Changing an antibody Fv against YoeB

The starting design is an antibody Fv that sits against a mostly helical face of YoeB, a putative mRNA interferase from Bacteroidota. Every structure and every shift in binding described here is computed, not measured.

Target: MEDETYKLKYSDEYLNHLKKHLKSGQRKVLAKIDSLLDEIETHPTTGTGQVEPLKGYGERNVYSRRIDKKHRLTYEVFEEERYIEILSAYGHYE

Starting design: VH: QVQLVQSGAEVKKPGSSVKVSCKASGYSEDILQLSWVRQAPGQGLEYLGYIISQIDYPNYNDKFKGRVTITADKSTSTAYMELSSLRSEDTAVYYCARDSFRLSYKFEYVWGQGTMVTVSS VL: DVVMTQSPLSLPVTLGQPASISCRSSQSLDDSDGFTYLYWFQQRPGQSPRRLIYKISNRDSGVPDRFSGSGSGTDFTLKISRVEAEDVGVYYCMQRTVDSETFGQGTKLEIK

Folding the sequences together gives this model.
Amino acid sequence: MEDETYKLKYSDEYLNHLKKHLKSGQRKVLAKIDSLLDEIETHPTTGTGQVEPLKGYGERNVYSRRIDKKHRLTYEVFEEERYIEILSAYGHYE
Amino acid sequence: QVQLVQSGAEVKKPGSSVKVSCKASGYSEDILQLSWVRQAPGQGLEYLGYIISQIDYPNYNDKFKGRVTITADKSTSTAYMELSSLRSEDTAVYYCARDSFRLSYKFEYVWGQGTMVTVSS
Amino acid sequence: DVVMTQSPLSLPVTLGQPASISCRSSQSLDDSDGFTYLYWFQQRPGQSPRRLIYKISNRDSGVPDRFSGSGSGTDFTLKISRVEAEDVGVYYCMQRTVDSETFGQGTKLEIK
């Protein structure tokens, strides 16, 4: 019964970021993103990557995890609907 | 619930090309990596390349670079593998296989039924 | 290119006995993120392959617990604790990255 994970949805911006990492041969970045997504779909607000809620999104439940020193993974959690939208994976905010 | 259905068997002459199709059903939201693998009679599995259809990103095994072209048509959920300049050594069963782009993802690895391509002179 | 080398290539086993298949890579598959993307596939006679094991030791859904995987670095092992008649087939290890897949040569498991 309890193999309940969040459904992941991928924004166009994330897909563009993924393509950038693929074209630049960033294998370690892509592997780290994969491991973060695995955690996110089971425990979206805890785990590796220095999980933190992002300010500046109002009432939206947007979180950040560290990929490496250059890049962050951002995502929005829709707790009642049990899905997560992956928003970006390139660069980081200030 | 995910199925991959491939086009039928083909008999080809050396120097020609073959285009094998792989139609996917039963998924709509994942990042799809469709890989192409072949198996010569009595031999092991050999990777040809893949495509990530949502971003139209093909990648090829260097051994086949220049002879293989992998494409996708999102409107029909179909991927294609075209192998040119065929030789007798290219006689094999050609499989498509669905994987998540996510390397660590625990999902059922789905294979098509295979397409026999025979290259005879 | 990462070369995957299996041994043995032919493995006759008595029903009910254990079997062990070795897979060695030409370079370390260890990754700084703690994951090693090594898979094991089974191909029964006349069938398409199916995945048994992902990430060294994780069984796919529906794979019996008599199958186990282990290893690190360049050396990996698939074990079957008690071989059954349905286990006949060819077993492949595979390494996977974002831009390549490389298979071992296969190990043909047969019942003596």

Numbering runs sequentially along each chain, not by an antibody scheme. Heavy-chain I31, I55, Y57 and F101 cover a largely nonpolar patch formed by target Y10, L15, L18 and L22. In CDR-H3, heavy-chain R102 makes salt bridges with target D34, D38 and E41, while light-chain D99 pairs with target R27. Each variant is made from the parent, meaning the best design so far, and is compared with it.

The first change is light-chain S32Q, at a CDR-L1 serine that grazes target K28. The predicted effect is neutral, and the parent stays. The glutamine finds no steady partner, although neighboring light-chain D33 now rests against target R27. This edge position probably contributes little.

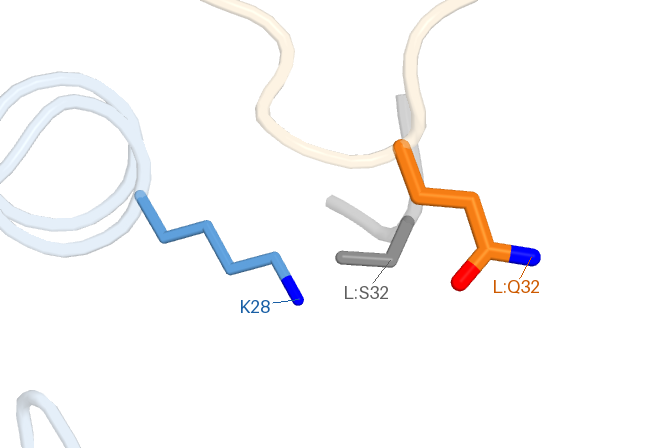
Light-chain S32Q near target K28, with the old side chain gray, the new one orange and target residues blue. Here and below, any dashes link polar atoms that lie close in one sampled model; the description keeps to bonds found in a majority of the models.

Heavy-chain I31M and L103K come together. The isoleucine lies against target Y10 and L15, and the leucine's backbone hydrogen-bonds to target D34. Predicted binding is about the same, so neither is kept. Methionine additionally reaches target L18, and lysine retains the backbone bond, but heavy-chain Y57 loses its hydrogen bond to target L22. Gains and losses may cancel.

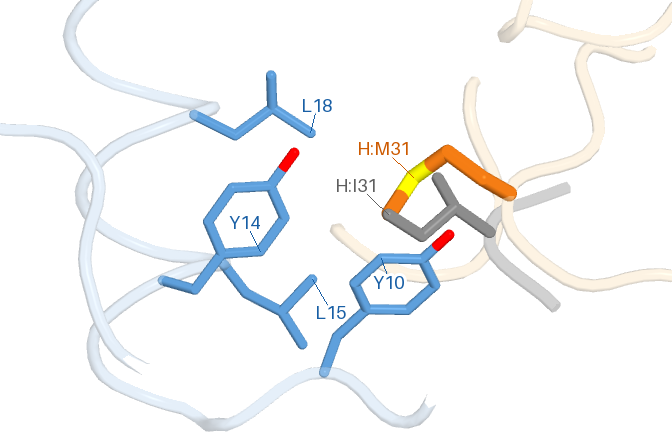
Heavy-chain I31M with target Y10, Y14, L15 and L18.

The next variant combines heavy-chain Y57I and L103Y with light-chain D99S. The original tyrosine touches target L22 and K23 and hydrogen-bonds to the L22 backbone, the leucine's backbone bonds to target D34, and the aspartate pairs with target R27. This is expected to be a far weaker binder and is dropped. No reliable pose emerges. Removing polar anchors could be responsible, but no single change can be blamed.

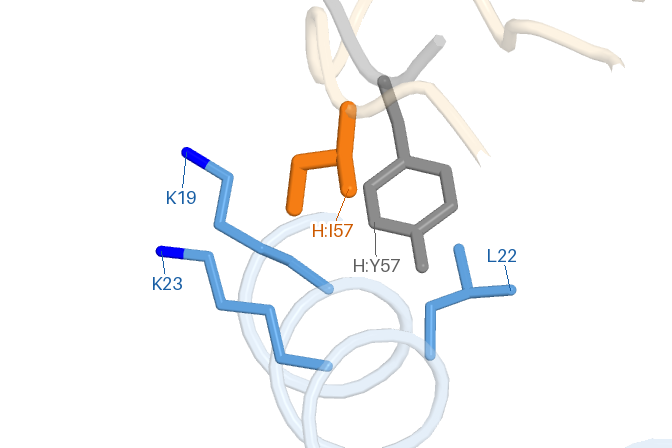
Heavy-chain Y57I with target K19, L22 and K23.

Light-chain D33E lengthens an acidic side chain that just brushes target A31. Predicted binding holds level, and the parent remains. The glutamate skims target K28 instead, apparently trading one marginal contact for another.

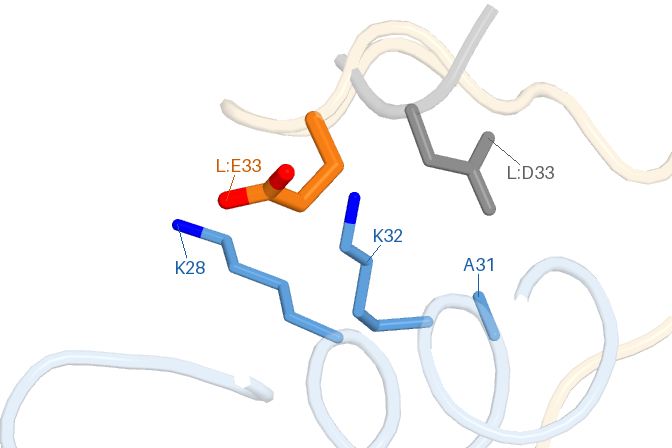
Light-chain D33E with target K28, A31 and K32.

Heavy-chain S104T adds a methyl group to a CDR-H3 residue that hydrogen-bonds to target D34 through both backbone and side chain. The predicted effect is positive, and this becomes the parent. Threonine has no steady target contact in this model, while heavy-chain I31 gains target L18. The local contacts do not explain the improvement, though a branched side chain might restrict the loop usefully.

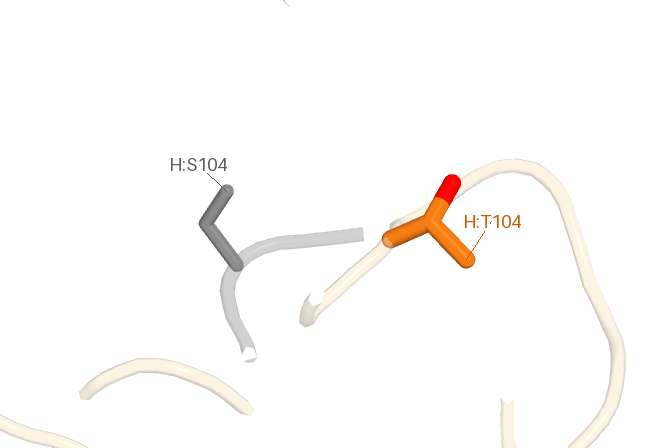
Heavy-chain S104T, with the old binder laid onto the new pose.

Heavy-chain D30G and Y105S are joined by light-chain F35L. The aspartate grazes target Y10, the tyrosine grazes target E41, and the phenylalanine rests on target A31. A weaker binder is expected, and the parent stands. The new leucine touches target L30 and A31, but the serine has no steady contact, and heavy-chain R102 loses its salt bridge to target D34 and its contact with L37. Disturbing that arginine may be the cost.

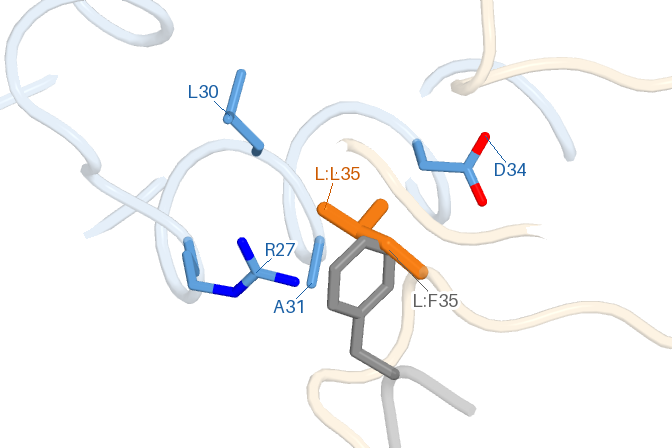
Light-chain F35L with target R27, L30, A31 and D34.

Heavy-chain Q33I alters a CDR-H1 residue with no steady target contact. The predicted effect is strongly negative, so glutamine stays. The complex can no longer be modelled with confidence. Contacts offer no explanation, but the glutamine may support the binding loops from within the antibody.

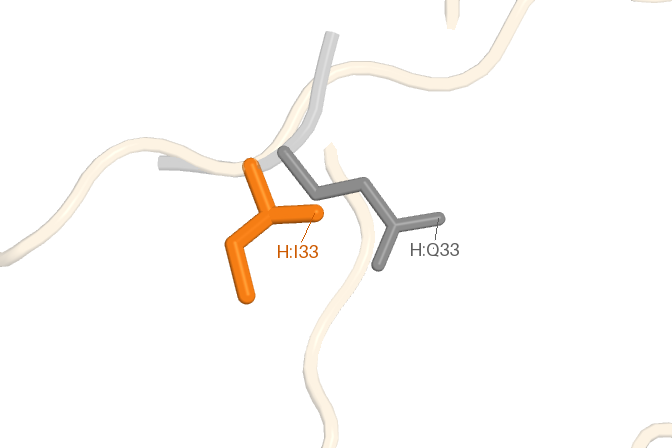
The site of heavy-chain Q33I.

Heavy-chain I31W and light-chain D99W place tryptophans where the isoleucine meets target Y10, L15 and L18 and the aspartate pairs with target R27. The variant is expected to bind far more weakly and is discarded. It has no dependable pose. A bulky ring may crowd the nonpolar patch, the lost charge pair may matter, or both.

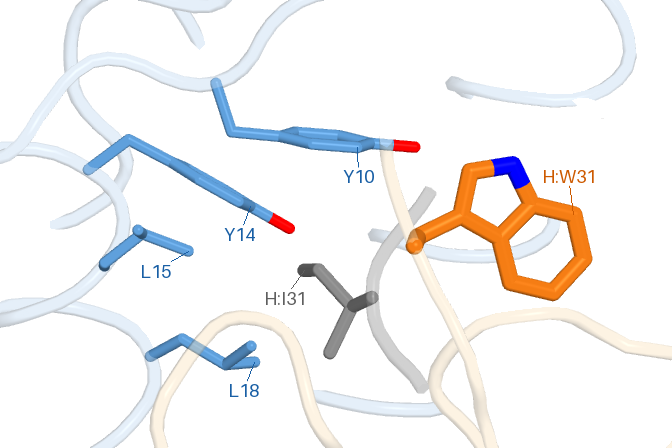
Heavy-chain I31W with target Y10, Y14, L15 and L18.

In CDR-H2, heavy-chain Q54V replaces a glutamine that has no lasting contact with the target. The predicted effect is negative, and the change is not kept. Valine only brushes target L15, while heavy-chain I31 loses target L18, suggesting that the neighboring loop sits less well.

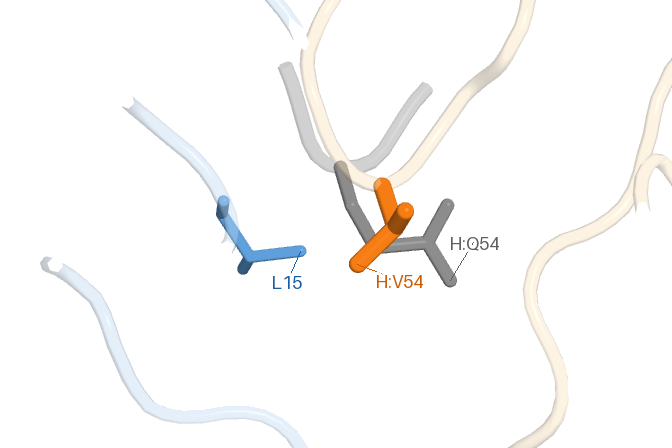
Heavy-chain Q54V with target L15.

Heavy-chain E29S comes with light-chain F35L and I56T. The glutamate lightly touches target K9 and Y10, the phenylalanine lies on target A31, and the isoleucine has no steady partner. This variant is expected to be a stronger binder, and all three changes carry forward. Serine grazes target L8 and Y10, leucine meets target A31 and D34, and threonine remains unengaged. Heavy-chain R102 also settles against target D34, so the fit there may be closer. Light-chain F35L has now appeared in both a losing and a winning combination, leaving its own contribution unknown.

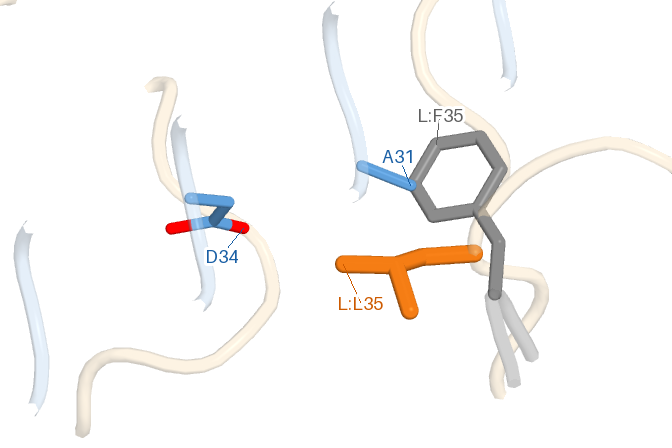
Light-chain F35L with target A31 and D34.

Light-chain Y37V shrinks a CDR-L1 residue that makes no steady target contact. The predicted effect is positive, giving a new parent. Valine also stays off the target, but heavy-chain T104 gains a hydrogen bond to target D38 and gives up a backbone bond to target D34 that it had in the parent. Removing the ring may let CDR-H3 settle differently.

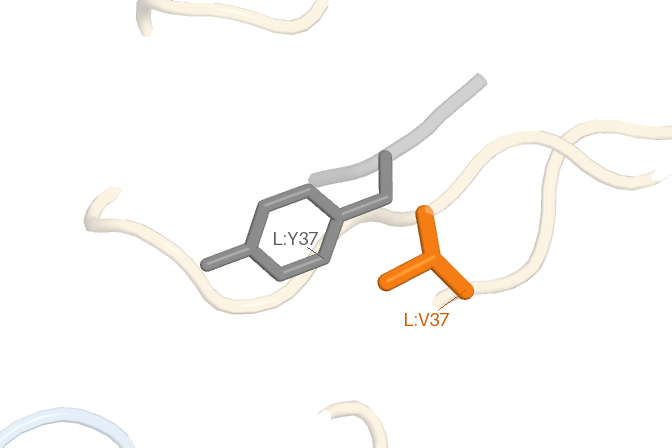
The site of light-chain Y37V.

Heavy-chain F101R puts a positive charge in place of a ring lying against target L18 and L22. A much weaker binder is expected, and the parent is retained. The pose shifts, the new arginine only grazes target D34, and heavy-chain R102 loses target L37 and its salt bridge to D38. A charge is probably hard to accommodate beside those leucines.

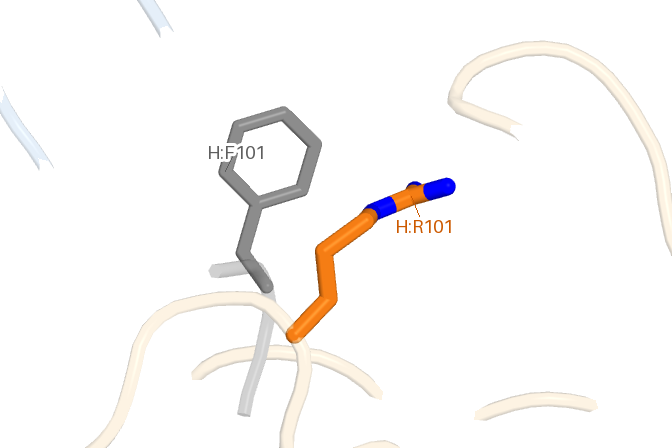
Heavy-chain F101R, with the old binder laid onto the new pose.

Light-chain V98I enlarges a CDR-L3 residue that has no steady contact in the current parent. The predicted effect is negligible, so valine stays. Isoleucine reaches target L30, but heavy-chain R102 and T104 both lose their bonds to target D38, which may offset the added packing.

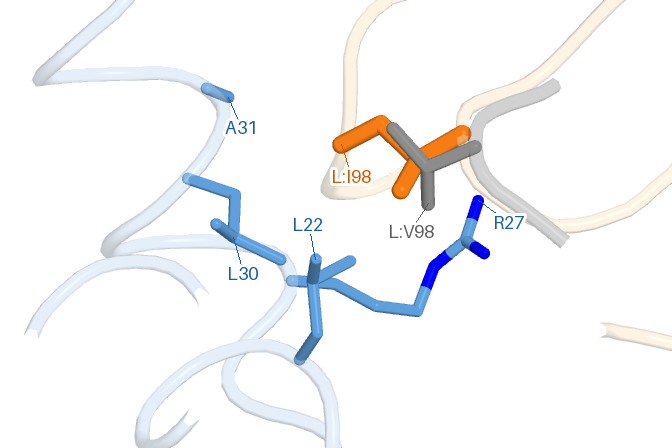
Light-chain V98I with target L22, R27, L30 and A31.

Heavy-chain Y57I is now made alone, replacing the tyrosine that lies along target L22 and K23 and bonds to the L22 backbone. The predicted effect is large and negative, and tyrosine is retained. Isoleucine touches target K19, L22 and K23, yet its side chain cannot hydrogen-bond. The backbone bond from heavy-chain I55 to target K19 also disappears, as do the CDR-H3 bonds to target D38. Nonpolar contact alone seems a poor substitute for the ring and its hydroxyl.

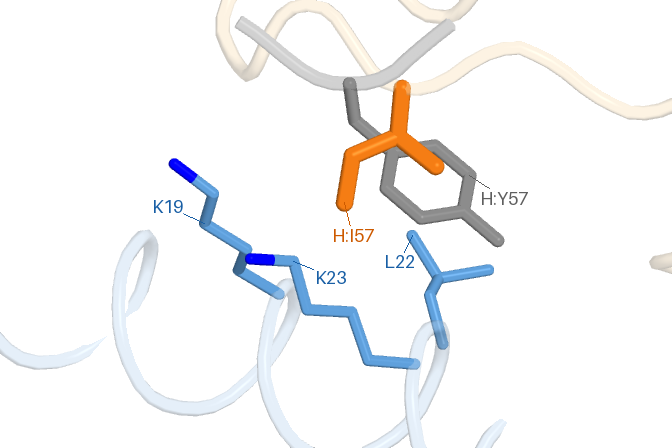
Heavy-chain Y57I beside target K19, L22 and K23.

Heavy-chain L32Y and Q54V change two residues without steady target contacts. The result is expected to be a far weaker binder and is set aside. Valine rests on target L15, tyrosine finds no partner, and heavy-chain I31 again loses target L18. That loss echoes the earlier valine variant, and the larger tyrosine may add strain within CDR-H1.

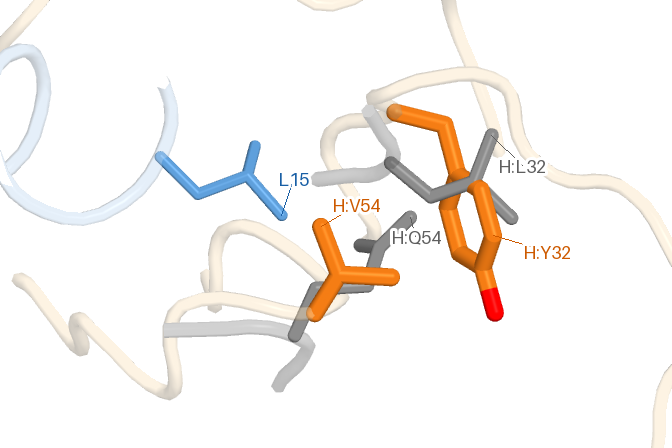
Heavy-chain Q54V and L32Y with target L15.

Heavy-chain I55Y replaces an isoleucine that fits against target L15 and K19 and bonds to K19 through its backbone. Predicted binding falls sharply, and the parent stays. There is no trustworthy pose to inspect, but the ring may be too large for the space against this helix.

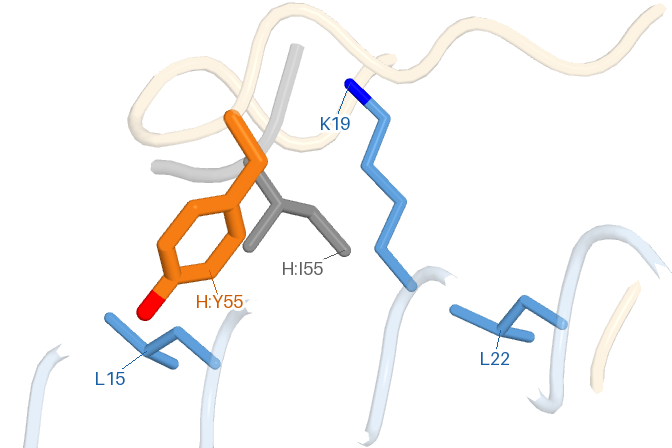
Heavy-chain I55Y with target L15, K19 and L22, the variant laid onto the earlier design's pose.

Heavy-chain S53P and F101V change a CDR-H2 serine with no steady contact and the phenylalanine on target L18 and L22. The predicted effect is positive, and both are kept. Neither new residue steadily touches the target, but heavy-chain I55 gains target L18, and heavy-chain R102 leans on target D34 as heavy-chain T104 loses a hydrogen bond there. Proline may stiffen its loop, and valine, unlike arginine, keeps its site nonpolar. Their contributions cannot be separated.

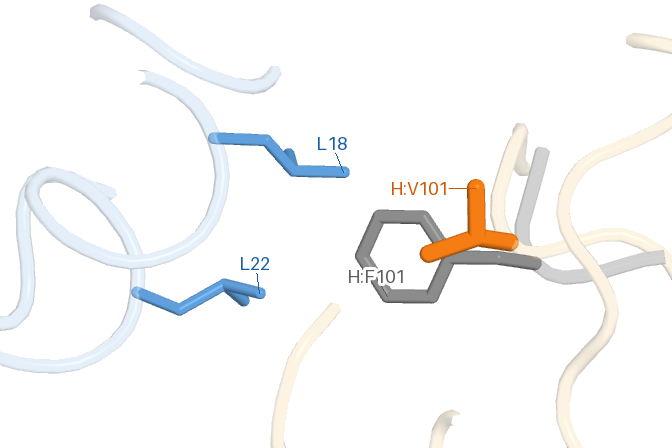
Heavy-chain F101V with target L18 and L22.

This variant is the best overall, carrying heavy-chain E29S, S53P, F101V and S104T with light-chain F35L, Y37V and I56T. It is expected to be a far stronger binder than the starting design, and its interface is modelled with confidence.

Final design: VH: QVQLVQSGAEVKKPGSSVKVSCKASGYSSDILQLSWVRQAPGQGLEYLGYIIPQIDYPNYNDKFKGRVTITADKSTSTAYMELSSLRSEDTAVYYCARDSVRLTYKFEYVWGQGTMVTVSS VL: DVVMTQSPLSLPVTLGQPASISCRSSQSLDDSDGLTVLYWFQQRPGQSPRRLIYKTSNRDSGVPDRFSGSGSGTDFTLKISRVEAEDVGVYYCMQRTVDSETFGQGTKLEIK

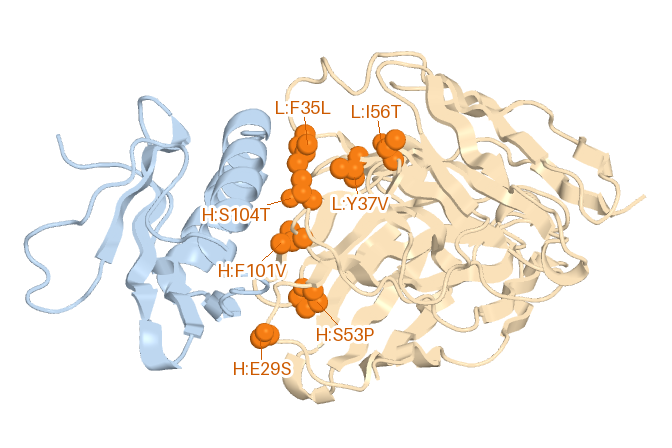
The final complex, with the target pale blue, the binder pale orange and side chains that differ from the start as orange spheres.

Against this target, the predictions favor medium-sized nonpolar side chains at heavy-chain 31 and 55, covering target Y10, Y14, L15 and L18, and a tyrosine at heavy-chain 57 to bond with the backbone of target L22. The acidic stretch suits heavy-chain R102, paired with target D38 and E41, supported by hydrogen bonds from heavy-chain T104 to target D38 and from the heavy-chain L103 backbone to target D34. Light-chain D99 supplies the negative charge for target R27, and light-chain V98 a nonpolar contact for target L30.

Around these anchors, the favored designs mostly carry smaller or more constrained side chains, often at positions with little direct contact. The predictions argue against a large ring at heavy-chain 55, arginine at heavy-chain 101, and branched nonpolar replacements for heavy-chain Q33, Q54 or Y57.